# A nanobody against a chromosome segregation ATPase

The target was a gammaproteobacterial protein annotated as a chromosome segregation ATPase, possibly a single domain of it. Its binding site was a largely helical surface on which leucine and isoleucine side chains lay among charged and polar residues.

Target sequence: MKESLKQHLEQLHDTLSKGEPLDSESKDLLKQLDADIQKVLSGEEDEGLSYRLEQQAVDFEGQHPQLSAILRDIMDALSKMGI

Starting nanobody sequence: QVQLQESGGGLVQAGGSLRLSCTTSGFLTGMDVISWFRQAPGEEREFVGEILLLWDKTRYADSVKGRFTISRDNAKNTFYLQMNSLKTEDTAVYYCARGRLLQPTALPEDHDPWGQGTQVTVSS

Here is the predicted structure of the unmutated complex.
């Protein structure tokens, strides 16, 4: 369960490091996700995470479809963890 | 507040080895990345390598792959850059810096904080 999430986070990191530059708005969205995932990894509950992830996947779909796809994989992994 | 301090720089002959340390204080999490950069005179900071703290996975720039190794010692809150088969082109100030897993970390702009740097000089 956590191992699948870690795999998708690694894939996201690799994509960010190899891809085109992100604008500041996109970077801010990823900073918010970073904080949310940190809560999940520490065992804290985050009531709005699924909603925020879905909105971020939609926001990235047009210009960053690879990132959007990975975010959807993260959503699936979190759902399987009961989040 | 996270703080980073490099040490272990010095003068070494080409072909030699040197180990740099990055001692950390403050709280690091699995969403942090510890990156090494270097800056030669008149050049921009260049990515050297990183360690992803979520599972201790390392990555390296092509120019150092096979020669440099990053490791950590959690008991000492310290990260190491082991540099082998050193070349004169490796001469630079070496920095450690904290990045975040969900930010690009191959460029210096997304790291905070930075260490103050340690000089490595490789003579021929």
């Amino acid at each position: 369960m956590k191992e699948s999430l870690k795999q998708h986070l690694e894939q996201l990191h690799d994509t960010l490091s190899k891809g085109e530059p992100l604008d500041s708005e996109s970077k801010d969205l990823l900073k918010q996700l970073d904080a949310d995932i940190q809560k999940v990894l520490s065992g804290e509950e985050d009531e709005g995470l699924s909603y925020r992830l879905e909105q971020q996947a939609v926001d990235f779909e047009g210009q960053h479809p690879q990132l959007s796809a990975i975010l959807r994989d993260i959503m699936d992994a979190l759902s399987k963890m009961g989040i | 507040q996270v703080q980073l301090q490099e040490s272990g720089g010095g003068l070494v002959q080409a072909g030699g080895s040197l180990r740099l340390s990055c001692t950390t204080s403050g709280f690091l999490t699995g969403m942090d990345v510890i990156s090494w950069f270097r800056q030669a005179p008149g050049e921009e900071r260049e990515f050297v390598g990183e360690i992803l703290l979520l599972w201790d996975k390392t990555r390296y720039a092509d120019s150092v792959k096979g020669r440099f190794t990053i490791s950590r010692d959690n008991a000492k809150n310290t990260f190491y850059l082991q540099m082998n088969s050193l070349k004169t082109e490796d001469t630079a100030v070496y920095y450690c810096a904290r990045g975040r897993l969900l930010q690009p970390t191959a460029l210096p702009e997304d790291h905070d904080p930075w260490g103050q740097g340690t000089q490595v000089t490789v003579s021929s």

All structures and binding effects described here, however plausible, were computed rather than measured. Residues are numbered sequentially along each chain, not by an antibody scheme.

The starting design, which served as the first lead, used all three of its binding loops. CDR1 lay against the target from D34 to L41, CDR2 met the stretch from K6 to D14, and CDR3 reached across both.

## Trial 1: Q103D/D110W

The prediction for Q103D/D110W was probably no real difference in affinity. In CDR3, Q103 had hydrogen-bonded to the backbone of target K27, and D110 had formed a salt bridge with its side chain. The new aspartate only grazed the target, while tryptophan rested against K27. Binder E109 also lost its bridge to that lysine, suggesting that these polar contacts were replaceable. The lead was unchanged.

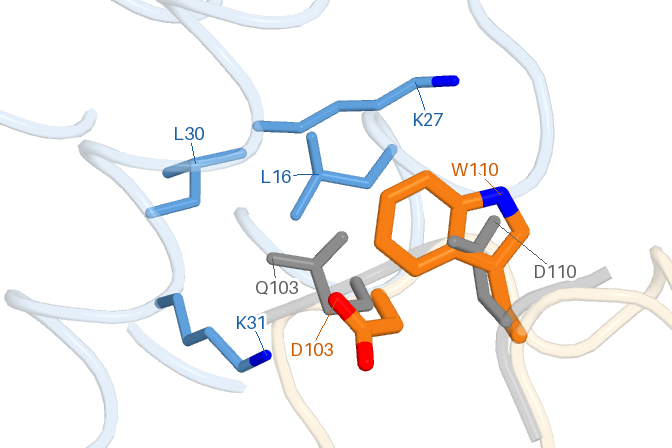
Q103D/D110W near target L16, K27, L30 and K31, with old side chains in gray, new ones in orange and target residues in blue. Throughout, dashed lines are the polar contacts of just the one model drawn; some don't hold up in repeat predictions, and the text doesn't count them.

## Trial 2: L54F/L102Y

Consider L54F/L102Y, which was predicted to worsen binding greatly. L54 in CDR2 had touched target K6, while L102 in CDR3 had nestled against target L12, L33 and D34. The variant could not be placed reliably and was dropped. An aromatic ring may have been too bulky for a space that suited leucine, although either replacement could have been responsible.

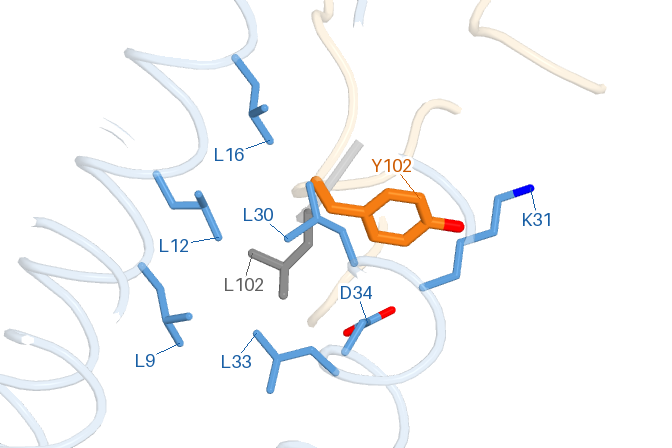
L102Y among target residues including L12, L30, L33 and D34.

## Trial 3: M31Y/L52S

For the M31Y/L52S variant, the computed strength of binding shrank sharply. M31 in CDR1 had stretched along target D34, I37, Q38 and L41, and L52 in CDR2 had leaned on target H13. No dependable complex emerged, and the lead stood. Rigid tyrosine may have fitted less well than flexible methionine, and serine would have offered the histidine little surface.

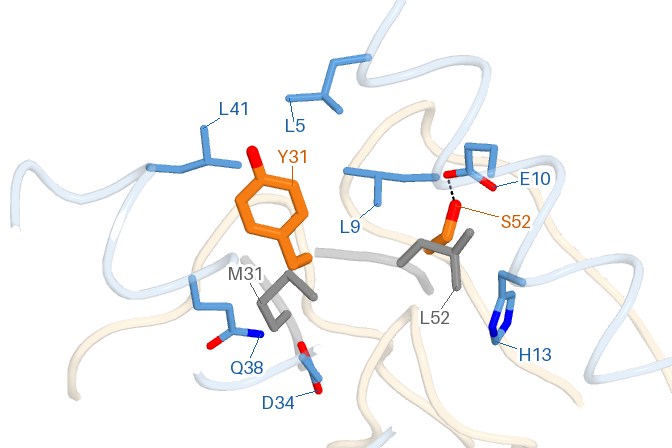
M31Y/L52S with target residues including H13, D34, Q38 and L41.

## Trial 4: L52Y/E109D

The L52Y/E109D variant was predicted to bind about as strongly as the current lead. Tyrosine preserved the packing against target H13 and added a hydrogen bond to it, while binder E50 lost its own. The shorter D109 no longer held target K27, and binder R59 lost its bridge to target E10, but binder M31 and W55 gained contact with target L9. Gains and losses apparently balanced, and the pair was not adopted.

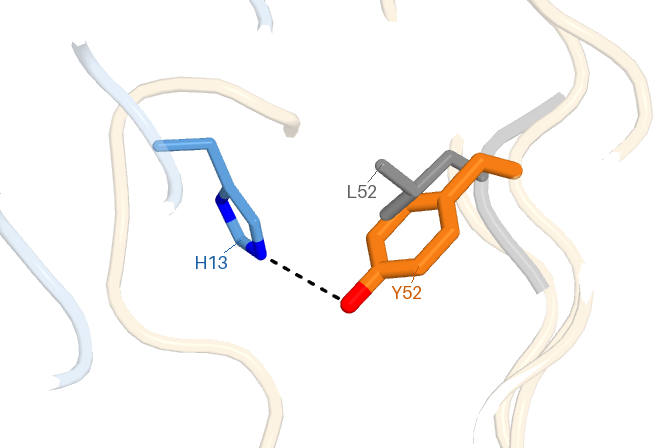
L52Y beside target H13.

## Trial 5: R100E/P104S

CDR3 received R100E/P104S, and the modelled outcome was a steep decline in binding. R100 had made a salt bridge with target D34 and a hydrogen bond to target Q38, whereas P104 had only brushed target L16. The variant had no trustworthy placement and was discarded. Repulsion between the new glutamate and D34 was a plausible cause, though it was not tested alone.

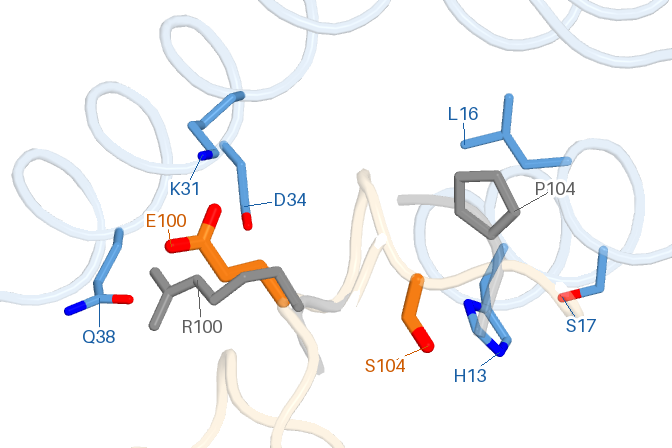
R100E/P104S with target residues including L16, D34 and Q38.

## Trial 6: K57R/L101Y

The reading on K57R/L101Y was a large predicted loss of affinity. K57 in CDR2 had paired with target E10. L101 in CDR3 had lain against target L9 and H13, with a backbone hydrogen bond to the latter. Arginine conserved the charge, making the bulky tyrosine the likelier difficulty, but no reliable structure was available to confirm this. The lead was retained.

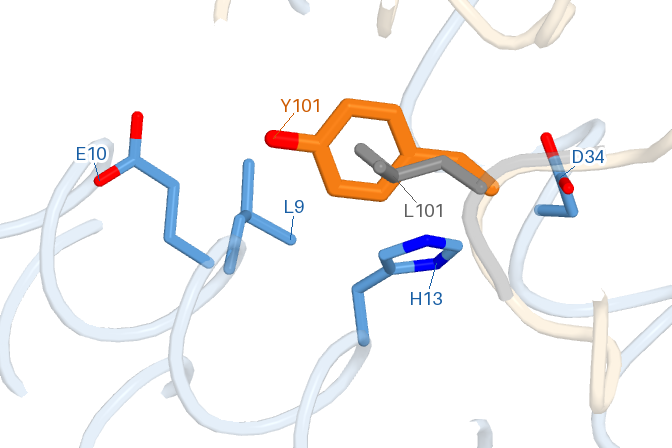
L101Y near target L9, E10, H13 and D34.

## Trial 7: L102R/Q103E

Next came L102R/Q103E, which severely worsened predicted binding and was set aside. Its binding geometry remained uncertain. Arginine would have brought a charge to the spot where L102 met target L12 and L33, and burying a charge is generally costly. Glutamate, unlike Q103, could not have donated a hydrogen bond to the backbone of target K27.

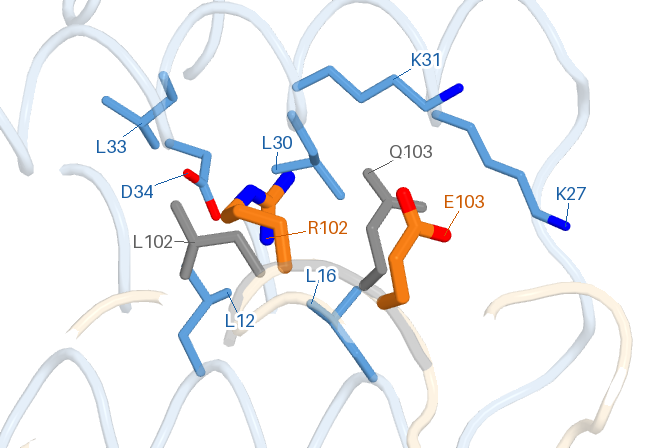
L102R/Q103E overlaid on the earlier design's pose, near target L12, K27, L33 and D34.

## Trial 8: L54Y/R100D

For L54Y/R100D, the expected strength of binding fell far below that of the current lead, which was kept. The replacements altered the leucine touching target K6 and the arginine paired with target D34, and no credible complex resulted. As with R100E, an acid facing an acid offered an explanation. An aromatic residue at binder position 54, however, had also appeared in an earlier large loss.

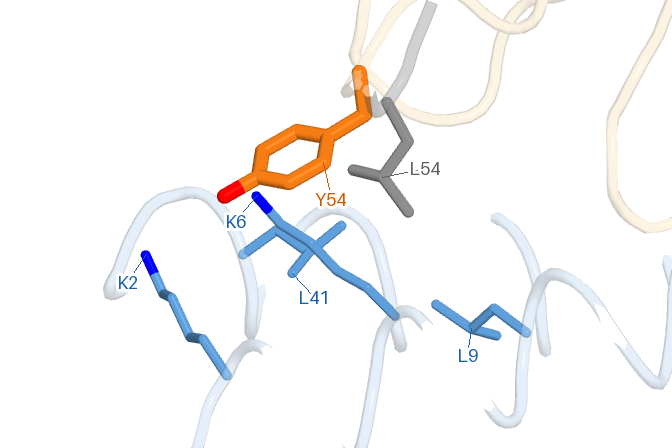
L54Y overlaid on the earlier design's pose, near target K2, K6, L9 and L41.

## Trial 9: E50R/L101F

The E50R/L101F variant was predicted to bind much less strongly and was not kept. Both original residues had engaged target H13, E50 through a hydrogen bond from CDR2 and L101 through packing and a backbone hydrogen bond. The new contacts could not be established. Phenylalanine preserved hydrophobicity, so its shape, the charge reversal at position 50, or both may have disturbed the fit.

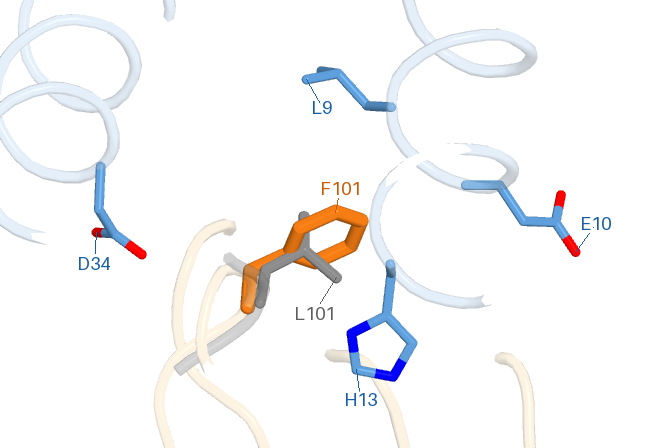
L101F beside target L9, E10, H13 and D34.

## Trial 10: L52Q/L101A

The binder was given L52Q/L101A, and the computed result was a major decline in binding. Both leucines had rested on target H13, with L101 also reaching target L9. Polar glutamine and small alanine probably stripped away much of this nonpolar cover, although the variant found no convincing orientation in which to check that. The lead stayed in place.

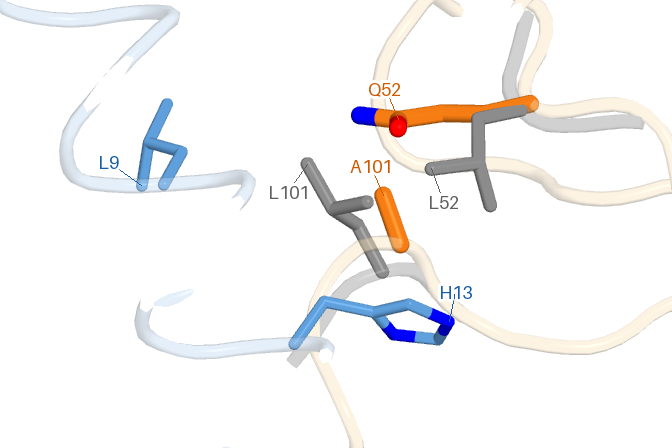
L52Q/L101A superimposed on the earlier design's pose, with target L9 and H13.

## Trial 11: M31R/L101R

The forecast for M31R/L101R was a heavy loss of affinity. M31 had contacted target I37 and L41, and L101 had contacted target L9, so each arginine would have brought a strongly hydrated group to a nonpolar surface. That mismatch remained an inference because the complex was poorly defined. Neither replacement went forward.

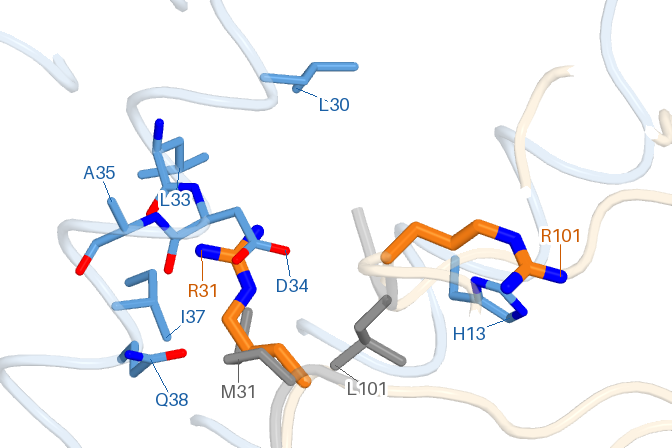
M31R/L101R superimposed on the earlier design's pose, near target H13, D34, I37 and Q38.

## Trial 12: L102Y/E109W

Consider L102Y/E109W, which greatly weakened modelled binding and was rejected. No clear binding mode was found. Tryptophan could not reproduce the salt bridge from E109 to target K27, but that bridge had vanished in trials 1 and 4 without a net penalty. Suspicion therefore fell more on tyrosine crowding the space beside target L12 and L33.

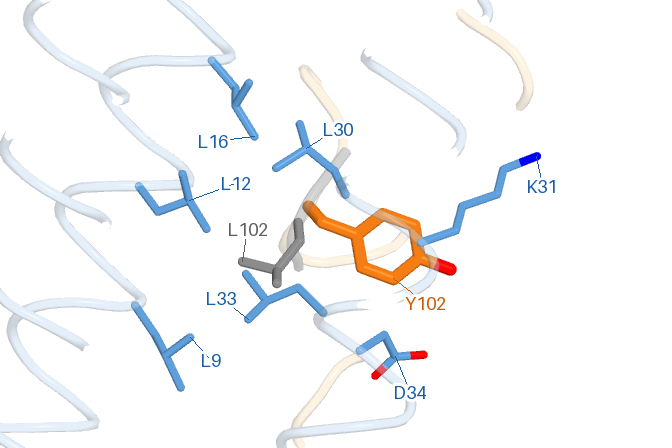
L102Y with surrounding target residues including L9, L12, L16 and L33.

## Trial 13: M31N/L102R

For M31N/L102R, predicted binding strength dropped steeply, leaving the lead as it was. The variant could not be positioned with confidence. Asparagine, shorter and more polar than methionine, was unlikely to cover target I37 and L41 as well, and arginine again displaced the leucine next to target L12 and L33. Their effects could not be separated.

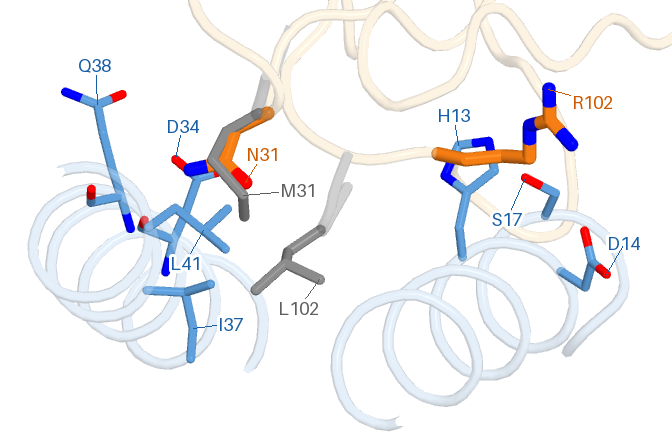
M31N/L102R laid over the earlier design's pose, with target residues including H13, D34, I37 and L41.

## Trial 14: T105R/D110Y

The T105R/D110Y variant was expected to bind less strongly. In CDR3, R105 gave up threonine's hydrogen bond to target H13 but gained a salt bridge with target D14 and a backbone hydrogen bond to target S17. Y110 exchanged the bridge to target K27 for packing, and binder Q103 and P104 picked up contacts with target H13 and L16, respectively. These contacts did not readily explain the loss. The variant was dropped.

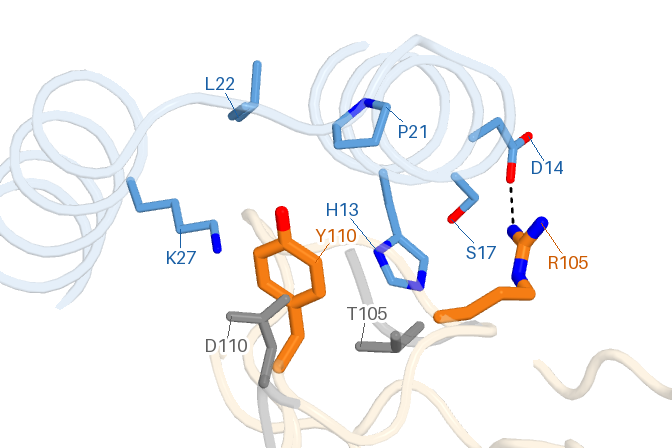
T105R/D110Y near target H13, D14, S17 and K27.

## Trial 15: W55Y/P104S

The replacements W55Y/P104S were made, and the predicted outcome was an improvement in binding. In CDR2, W55 had lain against target K6 and E10. Tyrosine kept the K6 contact and hydrogen-bonded to target E3, an acid well suited to its hydroxyl. S104, like the proline before it, scarcely reached the target.

Nearby, binder L101 and L102 gained backbone hydrogen bonds to target D34, and binder L54 met target L9. Binder Q103 lost its bond to target K27, and T105 let go of target H13. Removing proline may have allowed CDR3 to resettle, but neither replacement could be credited alone. The variant became the current lead.

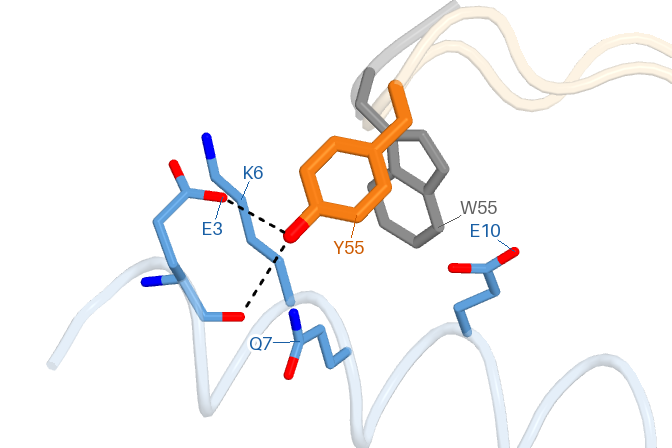
W55Y beside target E3, K6, Q7 and E10.

## Trial 16: L52I/E109R

The prediction for L52I/E109R was a large loss of affinity relative to the new lead. Isoleucine still touched target H13, although binder L54 lost contact with target L9. E109 had no persistent partner in this lead, but R109 put a positive charge close to target K27. Repulsion plausibly contributed, as might the altered branching at position 52. The pair was discarded.

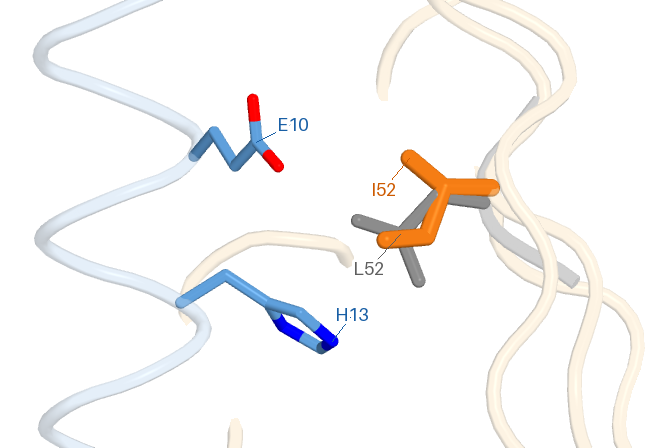
L52I beside target E10 and H13.

## Trial 17: T29E/T105N

Next was T29E/T105N, which greatly improved computed binding. In CDR1, E29 stayed against target Q38 without threonine's hydrogen bond, while binder G30 and M31 gained backbone hydrogen bonds to that glutamine and R100 lost its bond to it. In CDR3, T105 had simply rested on target S17, whereas N105 added side-chain and backbone hydrogen bonds.

Elsewhere, binder Y55 gained packing with target E10, while L54 and Q103 lost theirs with target L9 and K31. Better polar pairing at Q38 and S17 may have accounted for the gain, though each replacement's share was unknown. Both were carried into the current lead.

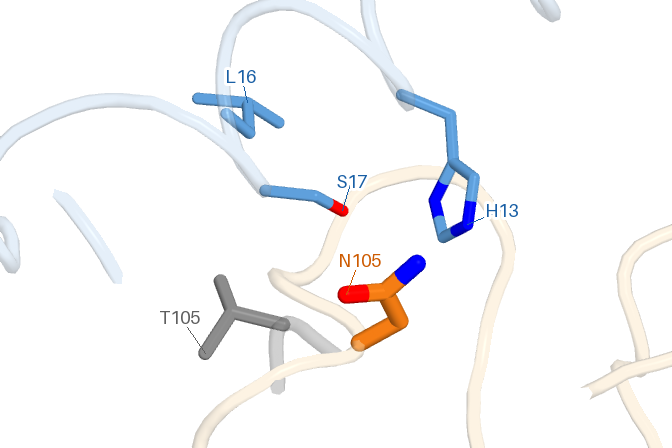
T105N near target H13, L16 and S17.

## Trial 18: Q103V/L107R

For Q103V/L107R, the modelled strength of binding shrank. Q103 had by then formed a backbone hydrogen bond to target H13, whereas valine leaned on target K31 instead. Further along CDR3, R107 touched target P21 as leucine had. Binder R59 lost its salt bridges to target E10 and D14, suggesting that the cost arose partly in another loop. The lead was retained.

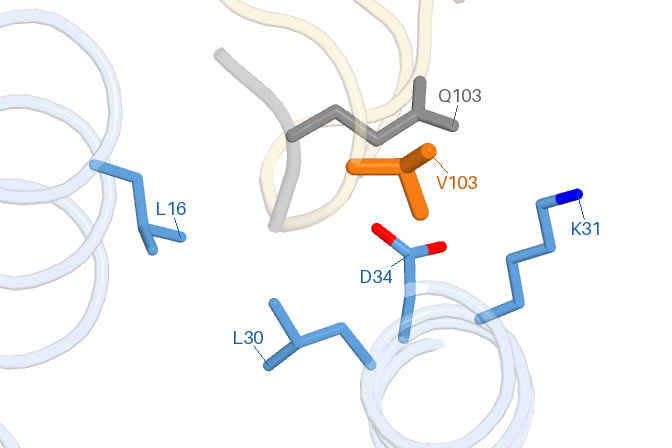
Q103V among target L16, L30, K31 and D34.

## Trial 19: R100D/L107R

The R100D/L107R variant was predicted to bind far less strongly and was not adopted. Aspartate replaced the arginine paired with target D34, arginine replaced the leucine on target P21, and no reliable complex remained. Because L107R had accompanied a milder loss in the preceding trial, the charge reversal facing D34 seemed the larger problem.

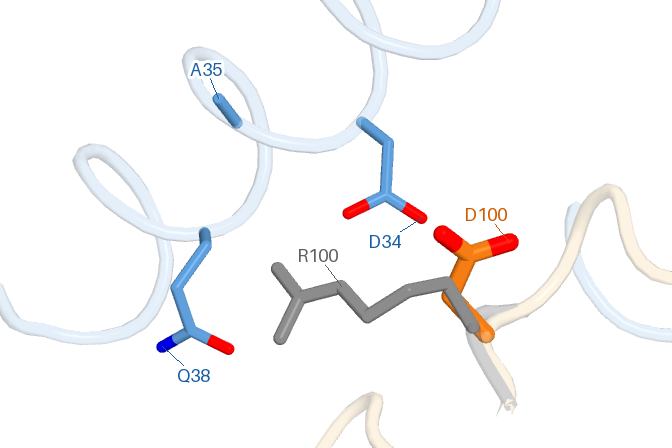
R100D laid over the earlier design's pose, with target D34, A35 and Q38.

## The design carrying T29E/W55Y/P104S/T105N

The best design overall came from trial 17 and included the replacements from trial 15. It had a confidently modelled interface and was predicted to bind far better than the starting nanobody.

Final sequence: QVQLQESGGGLVQAGGSLRLSCTTSGFLEGMDVISWFRQAPGEEREFVGEILLLYDKTRYADSVKGRFTISRDNAKNTFYLQMNSLKTEDTAVYYCARGRLLQSNALPEDHDPWGQGTQVTVSS

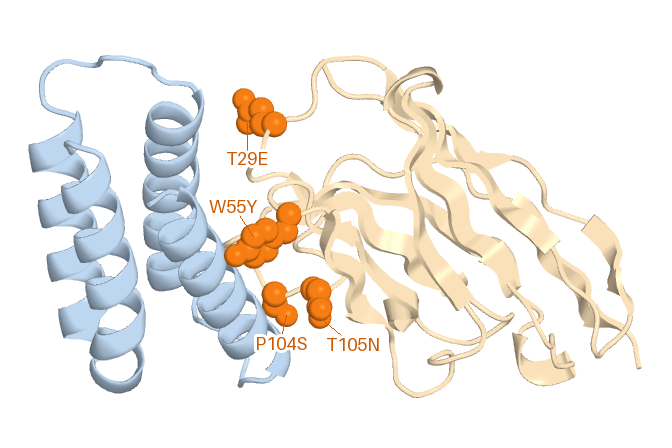
The whole final complex, with the target in pale blue, the binder in pale orange and side chains that differ from the start as orange spheres.

## What the target asked of a binder

The predictions favored a core of medium-sized, nonaromatic hydrophobic side chains: binder M31 against target L9, I37 and L41, L101 against target L9 and H13, and L102 against target L12 and L33. Every variant that altered one of these fared far worse, although each carried a second replacement.

Around that core, they favored positive side chains facing the target's acids, with binder R100 at D34, K57 at E10, and R59 at E10 and D14. Binder E50 and L52 supplied a hydrogen bond and packing to target H13. The gains came in pairs, Y55 with S104 and E29 with N105, and coincided with new hydrogen bonds to target D34, Q38 and S17. Binder positions 52, 103, 109 and 110 tolerated some replacements, but none of those tried came with an improvement.

The predictions argued against an acid at binder position 100 and against aromatic, charged or much smaller residues in the core. Less certainly, they disfavored aromatics at position 54 and arginine at 105, 107 or 109, the last of which faced target K27. Overall, they favored leaving the hydrophobic core and its neighboring positive charges intact while refining the polar contacts at the rim.